# Mutating a nanobody against a LuxR-related regulator

The target was a LuxR C-terminal-related transcriptional regulator from Kitasatospora.

Target sequence: MPDGKNDHSLVDKAGAAMSMVYPNRIGLDEHQVKVLALLATGMTLSQAATVLKHSVQTVTYTVRRLVARFEIKGDRAQLIHEAYCAGVITPRAPLHAPPADITPRRREVLRMVASGQSYSAIAQCLQISVDSVLSHVEALRRDLGARSRVELVSAAWSHRLLGPGDGPWQPASSVWRPSATTTR

Starting nanobody: QVQLQESGGGLVQAGGSLRLSCAVSGSTSGLVYFGWYRQAPGKQREFVASIAISGTTNYRDSVKGRFTISRDNAKNTVYLQMNSLKPEDTAVYYCNAETIYAIIRGSEYAYWGQGTQVTVSS

Co-folded model of the target and the binder:
Amino acid sequence: MPDGKNDHSLVDKAGAAMSMVYPNRIGLDEHQVKVLALLATGMTLSQAATVLKHSVQTVTYTVRRLVARFEIKGDRAQLIHEAYCAGVITPRAPLHAPPADITPRRREVLRMVASGQSYSAIAQCLQISVDSVLSHVEALRRDLGARSRVELVSAAWSHRLLGPGDGPWQPASSVWRPSATTTR
Amino acid sequence: QVQLQESGGGLVQAGGSLRLSCAVSGSTSGLVYFGWYRQAPGKQREFVASIAISGTTNYRDSVKGRFTISRDNAKNTVYLQMNSLKPEDTAVYYCNAETIYAIIRGSEYAYWGQGTQVTVSS
């Protein structure tokens, strides 16, 4: 069912308050939070492992556990978007004024990237070519100074082009909810 | 616990070049972003360039194509190569580093150097 209403009102009403009111509400330990923060900077798993003085296998396992806890399909950009939504990590302050000319179509593409959609899925959903999607993503990456999908999501959060009201994009709206218990 | 020391500033004629260095020491393993900012007399501090630990760079529009930020991981040193300098580039240049905790808890976990003067004469 399409959500044609401003569902951001539900998240907007509670979004900022939820991120401030519920610290660590999904029960992440310090290691898990550090992994998310390092990946949010655009690091590879290998680079993050080096910083943490862990094996790549340990970091990879941590990411798999986080993907399961956030109930996502393993897309790293989506994982980082969900980490920002949950307030587990904080967007970096923007380095400069936001780009003036981010079109509505590019904002749609950005939200779908943050929701973990493949470029072919985005193309199919928006009924445009994959080449058009790639062109939009490249323009976004250039405008936001990002080299990867993860860096694109992080930069978008820094410039407030994404926020807690931009939970996983779907034809029908869904509100992000903690799925993990603290018993683990 | 992290110390930043800038060097390489000085007086240079317009059209000239300088390379600024920022030696990073102390507990450096948690640093994830490095940058250069500048402040001219009577003006607010402004962003010049940034390099993420991943290698991604970002620049103020007015310096794109003239300035290059880079990092030597082995020496724990961040550089700003400044070419085609203009009198408008005259300022005190500050090195900055942000820790992973700036991402977890906020910007209070950023470190700043004391600055180095760059003066570009016409």

All structures and binding effects were predicted computationally, and none was measured by experiment.

## Round 1: Y33A

The model said Y33A greatly weakened the interface, and the starting design remained the running best. Tyr33, in the binder's CDR1 loop, had rested against target Thr41 and Arg92, whereas alanine only grazed Arg92. The binder shifted, and its Ser50 lost a hydrogen bond to that arginine. The large aromatic ring probably braced this region.

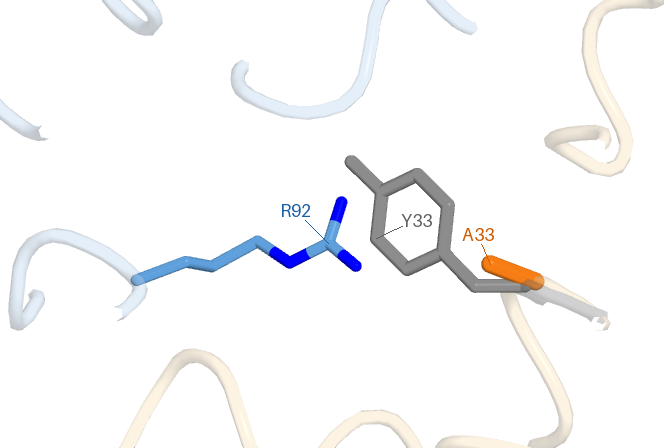
Y33A near target Arg92, with the old binder laid onto the new pose, the old side chain gray, the new one orange and the target blue. Throughout, dashed lines are the polar contacts of just the one model drawn; the description keeps to bonds found in a majority of the models.

## Round 2: R105F

The predicted affinity conferred by R105F exceeded that of the running best, and the mutation was kept. Arg105 in CDR3 had hardly reached target Thr90, but phenylalanine settled against target Ala17, Met18 and Tyr22. Binder Tyr101 and Tyr109 also gained contacts, with target Met18 and Lys13 respectively. Covering a largely nonpolar patch with an aromatic ring likely explained the gain.

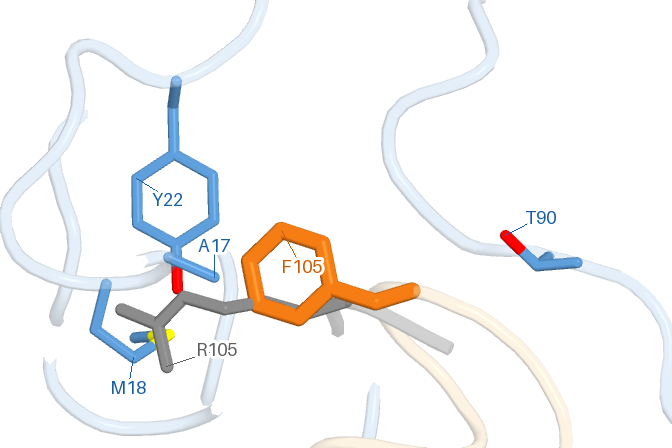
R105F with target Ala17, Met18, Tyr22 and Thr90, the old binder laid onto the new pose.

## Round 3: V32L, Y33L, T56I and Y109F

Together, V32L, Y33L, T56I and Y109F were expected to weaken binding severely, and were discarded. As the binder moved, both CDR1 positions left target Thr41, with Leu32 meeting target Val51 instead. In CDR2, isoleucine lacked the hydroxyl of Thr56, and the hydrogen bond to target Glu151 disappeared. Phe109 in CDR3 retained target Lys13 and Ala14 but lost Leu10. No mutation could be blamed alone.

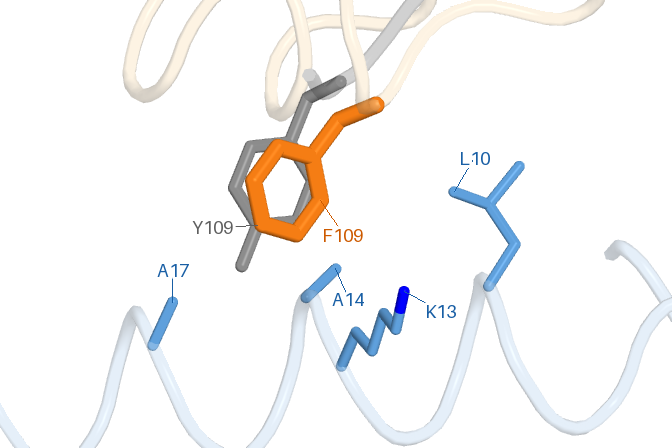
Y109F with target Leu10, Lys13, Ala14 and Ala17.

## Round 4: Y33P

According to the model, Y33P weakened the interface drastically, so it was dropped. The binder could no longer be placed reliably. Proline removed the ring that had met target Thr41 and Arg92, and may also have distorted the CDR1 backbone.

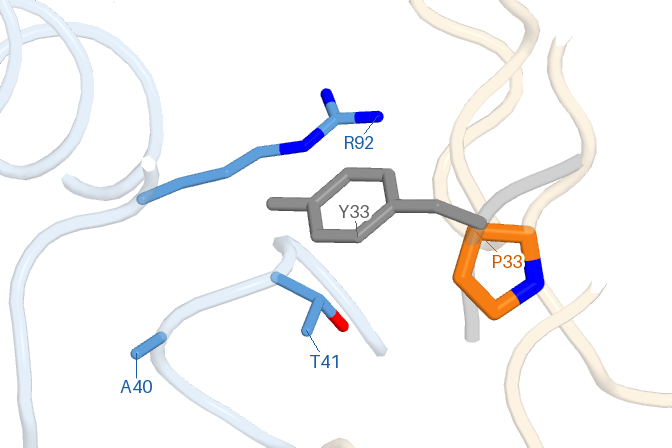
Y33P laid onto the earlier pose, near target Ala40, Thr41 and Arg92.

## Round 5: T56Y

The computed affinity with T56Y trailed that of the running best, and threonine stayed. Binder Thr56 had lain against target Arg147 and Glu151, hydrogen bonding to the latter. Tyrosine bonded to both and to the target's Thr41 backbone, and reached Gly42, Met43 and Gln47. However, the binder shifted and its Tyr33 lost target Thr41 and Arg92, a cost that apparently outweighed the new contacts.

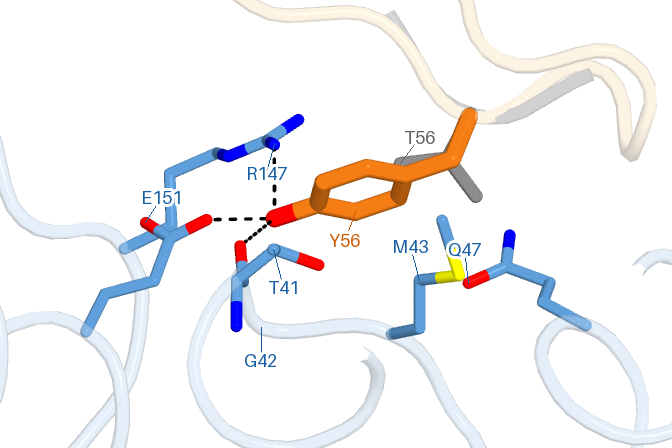
T56Y with target Thr41, Gly42, Met43, Gln47, Arg147 and Glu151, the old binder laid onto the new pose.

## Round 6: S50Y, S54R, Y101E and I103N

The combination of S50Y, S54R, Y101E and I103N was expected to weaken binding greatly and was rejected. No dependable pose emerged. In CDR2, Ser50 and Ser54 had hydrogen bonded to target Arg92 and Glu151, where bulkier residues may not have fitted. In CDR3, Tyr101 had touched target Ala14, Met18 and Lys34, and Ile103 had touched target Ala37, Thr41 and Ile89. More polar replacements may have suited those surfaces poorly.

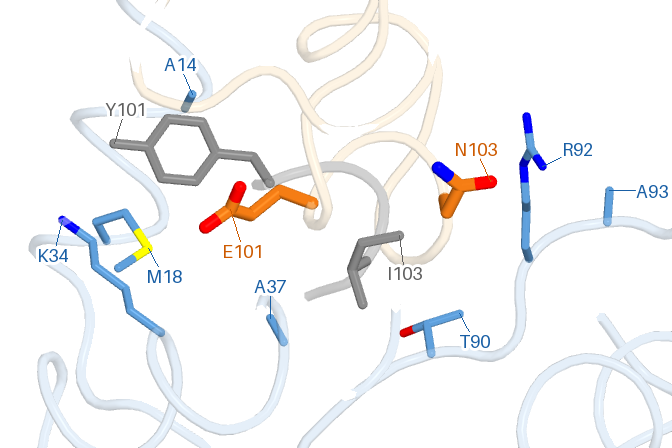
I103N and Y101E laid onto the earlier pose, near target residues including Ala14, Met18, Lys34, Ala37 and Thr90.

## Round 7: G30R, S50V, N58R and Y101L

The model said G30R, S50V, N58R and Y101L together weakened the interface sharply, and none was retained. Binder Gly30 had only skimmed target Val51, but binder Ser50 and Asn58 had hydrogen bonded to target Arg92 and the Gly145 backbone. Valine removed a hydroxyl, the arginines added bulk and charge, and leucine replaced the ring beside target Met18. With no trustworthy pose for the variant, the cause remained unresolved.

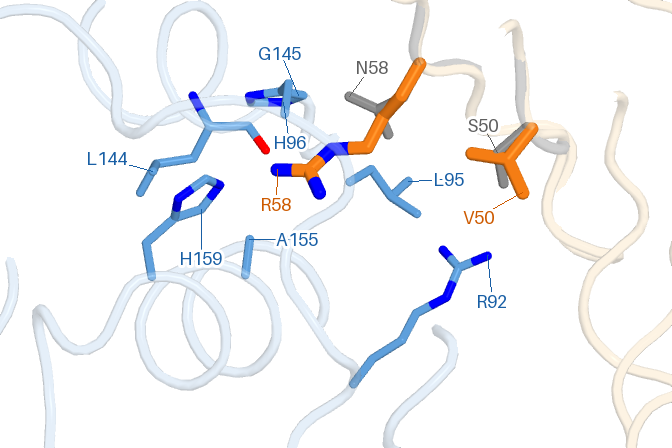
N58R and S50V laid onto the earlier pose, near target residues including Arg92, Leu95 and Gly145.

## Round 8: G30L, F34Y, I100V and A102G

The modelled affinity conferred by G30L, F34Y, I100V and A102G exceeded that of the running best, and all were carried forward. In CDR3, the shorter Val100 kept target Ala37 and Leu38 but released Lys34, which binder Ile104 picked up. Binder Leu30 and Gly102 remained marginal contacts, and Tyr34 made no lasting one. Some interactions elsewhere vanished, so the contacts did not readily explain the improvement.

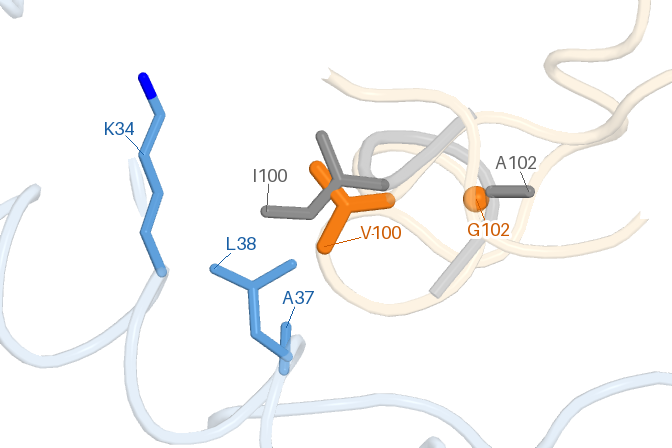
I100V and A102G with target Lys34, Ala37 and Leu38.

## Round 9: I104F

I104F was expected to weaken binding greatly and was discarded. Ile104 in CDR3 had nestled among target Tyr22, Pro23, Val33, Lys34 and Ala37. Phenylalanine gained target Met18 and a backbone hydrogen bond to Thr90, but lost Tyr22, Pro23 and Lys34. This site seemed to prefer a branched aliphatic shape to a larger, flat ring.

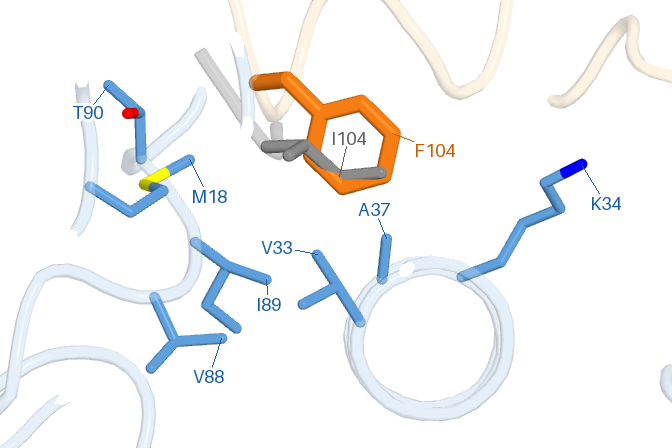
I104F with target residues including Met18, Val33, Lys34, Ala37 and Thr90.

## Round 10: Y33Q

The model said Y33Q left the interface far weaker, so tyrosine stayed. Glutamine lost target Thr41 and scarcely met Arg92. The binder moved, and its Ser50 and Ser54 lost their hydrogen bonds to target Arg92 and Glu151. A flexible polar chain apparently could not replace the ring's support.

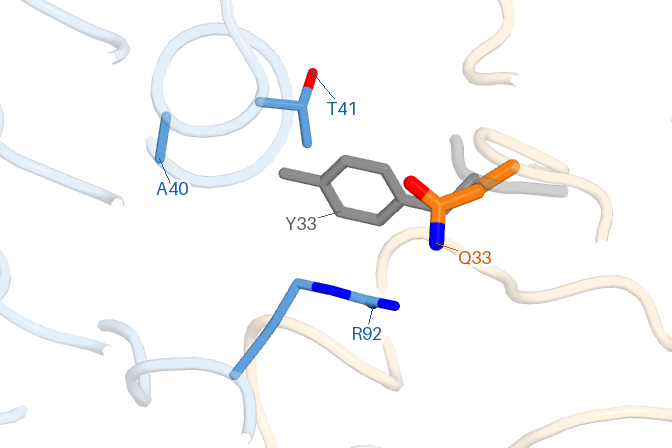
Y33Q with target Ala40, Thr41 and Arg92.

## Round 11: T99S and S107G

The predicted affinity with T99S and S107G surpassed that of the running best, and both were kept. Neither CDR3 position touched the target consistently, before or after. Smaller residues may have eased the loop into its bound shape, but the contacts offered no explanation.

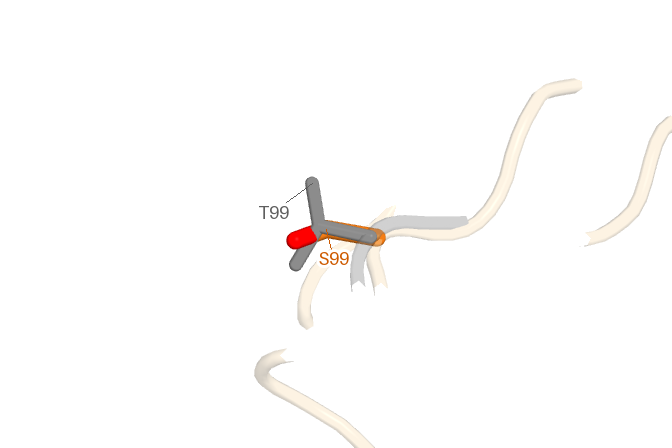
T99S, with no target residue close enough to draw.

## Round 12: I103R

I103R was expected to leave binding about as it was, and was not adopted. This CDR3 position gave up target Ala37 and Ile89, while arginine hydrogen bonded to the target backbone at Thr90 and Pro91 and leaned on Arg92. The backbone-to-backbone bond with target Thr90 survived. Polar contacts seemed to compensate for the lost hydrophobic ones.

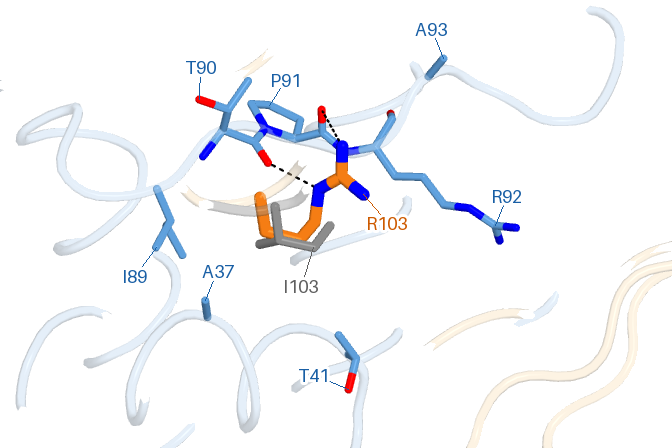
I103R with target residues including Ala37, Ile89, Thr90, Pro91 and Arg92.

## Round 13: I53L

The model said I53L left the interface essentially intact, and the running best kept isoleucine. Both isomers lay against target Met43, whose flexible, nonpolar side chain probably accommodated either shape at this CDR2 position.

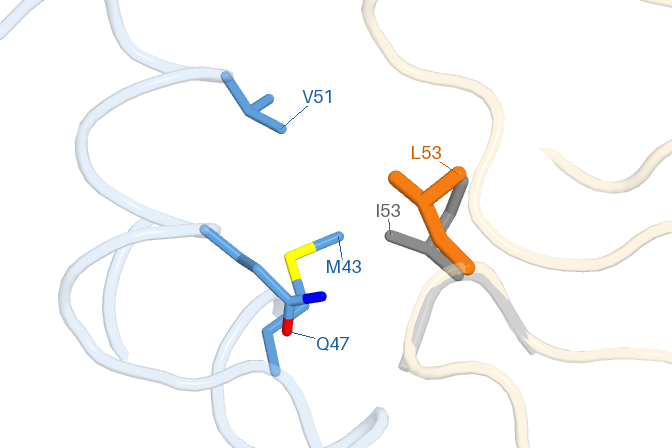
I53L with target Met43, Gln47 and Val51.

## Round 14: G102R and I104V

The computed affinity conferred by G102R and I104V trailed that of the running best, and both were dropped. Binder Arg102, like glycine, merely brushed target Thr90. Shortening binder Ile104 preserved target Val33 but gave up Tyr22, Lys34 and Ala37. The pose changed, and binder Phe105 also lost target Tyr22. An underfilled site was a plausible cause, although arginine could have contributed.

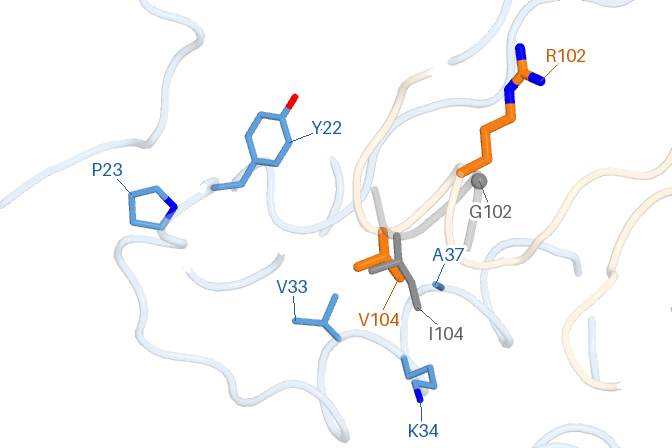
I104V and G102R with target Tyr22, Pro23, Val33, Lys34 and Ala37.

## Round 15: I53L and G102F

I53L with G102F was expected to weaken binding, and the pair was rejected. Binder Leu53 still met target Met43, and binder Phe102 hardly engaged target Thr90. Because I53L alone had been neutral, G102F was the likelier cause, perhaps through loop strain, though the contacts did not show why.

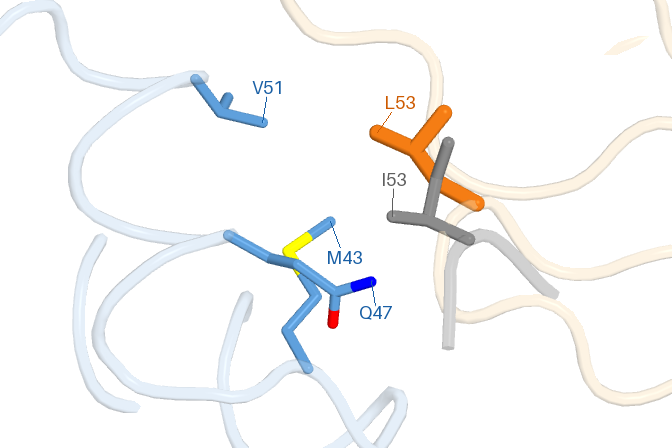
I53L beside target Met43, Gln47 and Val51.

## Round 16: G55Y, V100F, I103N and G106R

The model said G55Y, V100F, I103N and G106R together greatly weakened the interface, and none was kept. In the shifted pose, binder Phe100 exchanged target Leu38 for Lys34. Binder Asn103 had a backbone hydrogen bond to target Thr90 but lost Ala37 and Ile89. Neither replacement for glycine held a stable contact. Poorer hydrophobic fit and stiffer loops could both have mattered.

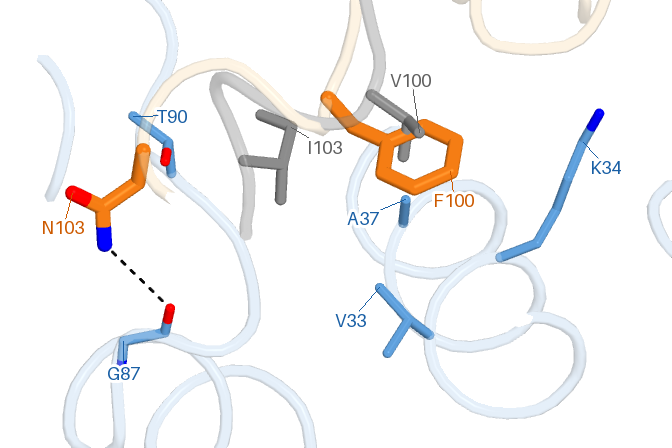
I103N and V100F with target Val33, Lys34, Ala37, Gly87 and Thr90, the old binder laid onto the new pose.

## The final design and what the predictions favored

The overall best came from round 11 and carried G30L, F34Y, T99S, I100V, A102G, R105F and S107G. It was predicted to bind far better than the starting nanobody, with a confidently modelled interface.

Final nanobody: QVQLQESGGGLVQAGGSLRLSCAVSGSTSLLVYYGWYRQAPGKQREFVASIAISGTTNYRDSVKGRFTISRDNAKNTVYLQMNSLKPEDTAVYYCNAESVYGIIFGGEYAYWGQGTQVTVSS

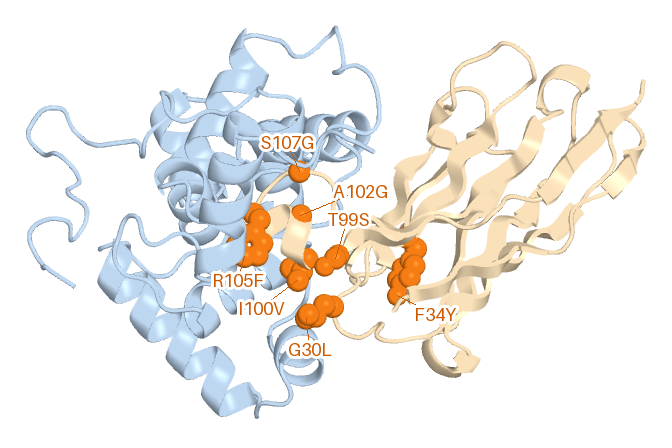
The final complex, with the target pale blue, the binder pale orange and side chains that differ from the start as orange spheres.

The predictions favored a hydrophobic CDR3, with Phe105 against target Tyr22, Ile104 among target Tyr22, Val33, Lys34 and Ala37, and a compact Val100 beside target Ala37 and Leu38. Binder position 103 accepted isoleucine or arginine, both keeping the backbone bond to target Thr90, and position 53 accepted isoleucine or leucine against target Met43.

They also favored the aromatic binder Tyr33 against target Thr41 and Arg92. The best design retained a polar network as well: binder Ser50 and Glu98 engaged target Arg92, binder Ser54 and Thr56 bonded to target Glu151, and binder Asn58 bonded to the target's Gly145 backbone. The predictions argued against replacing binder Tyr33, resizing Ile104, or adding a bulky ring at position 56 or, probably, 102.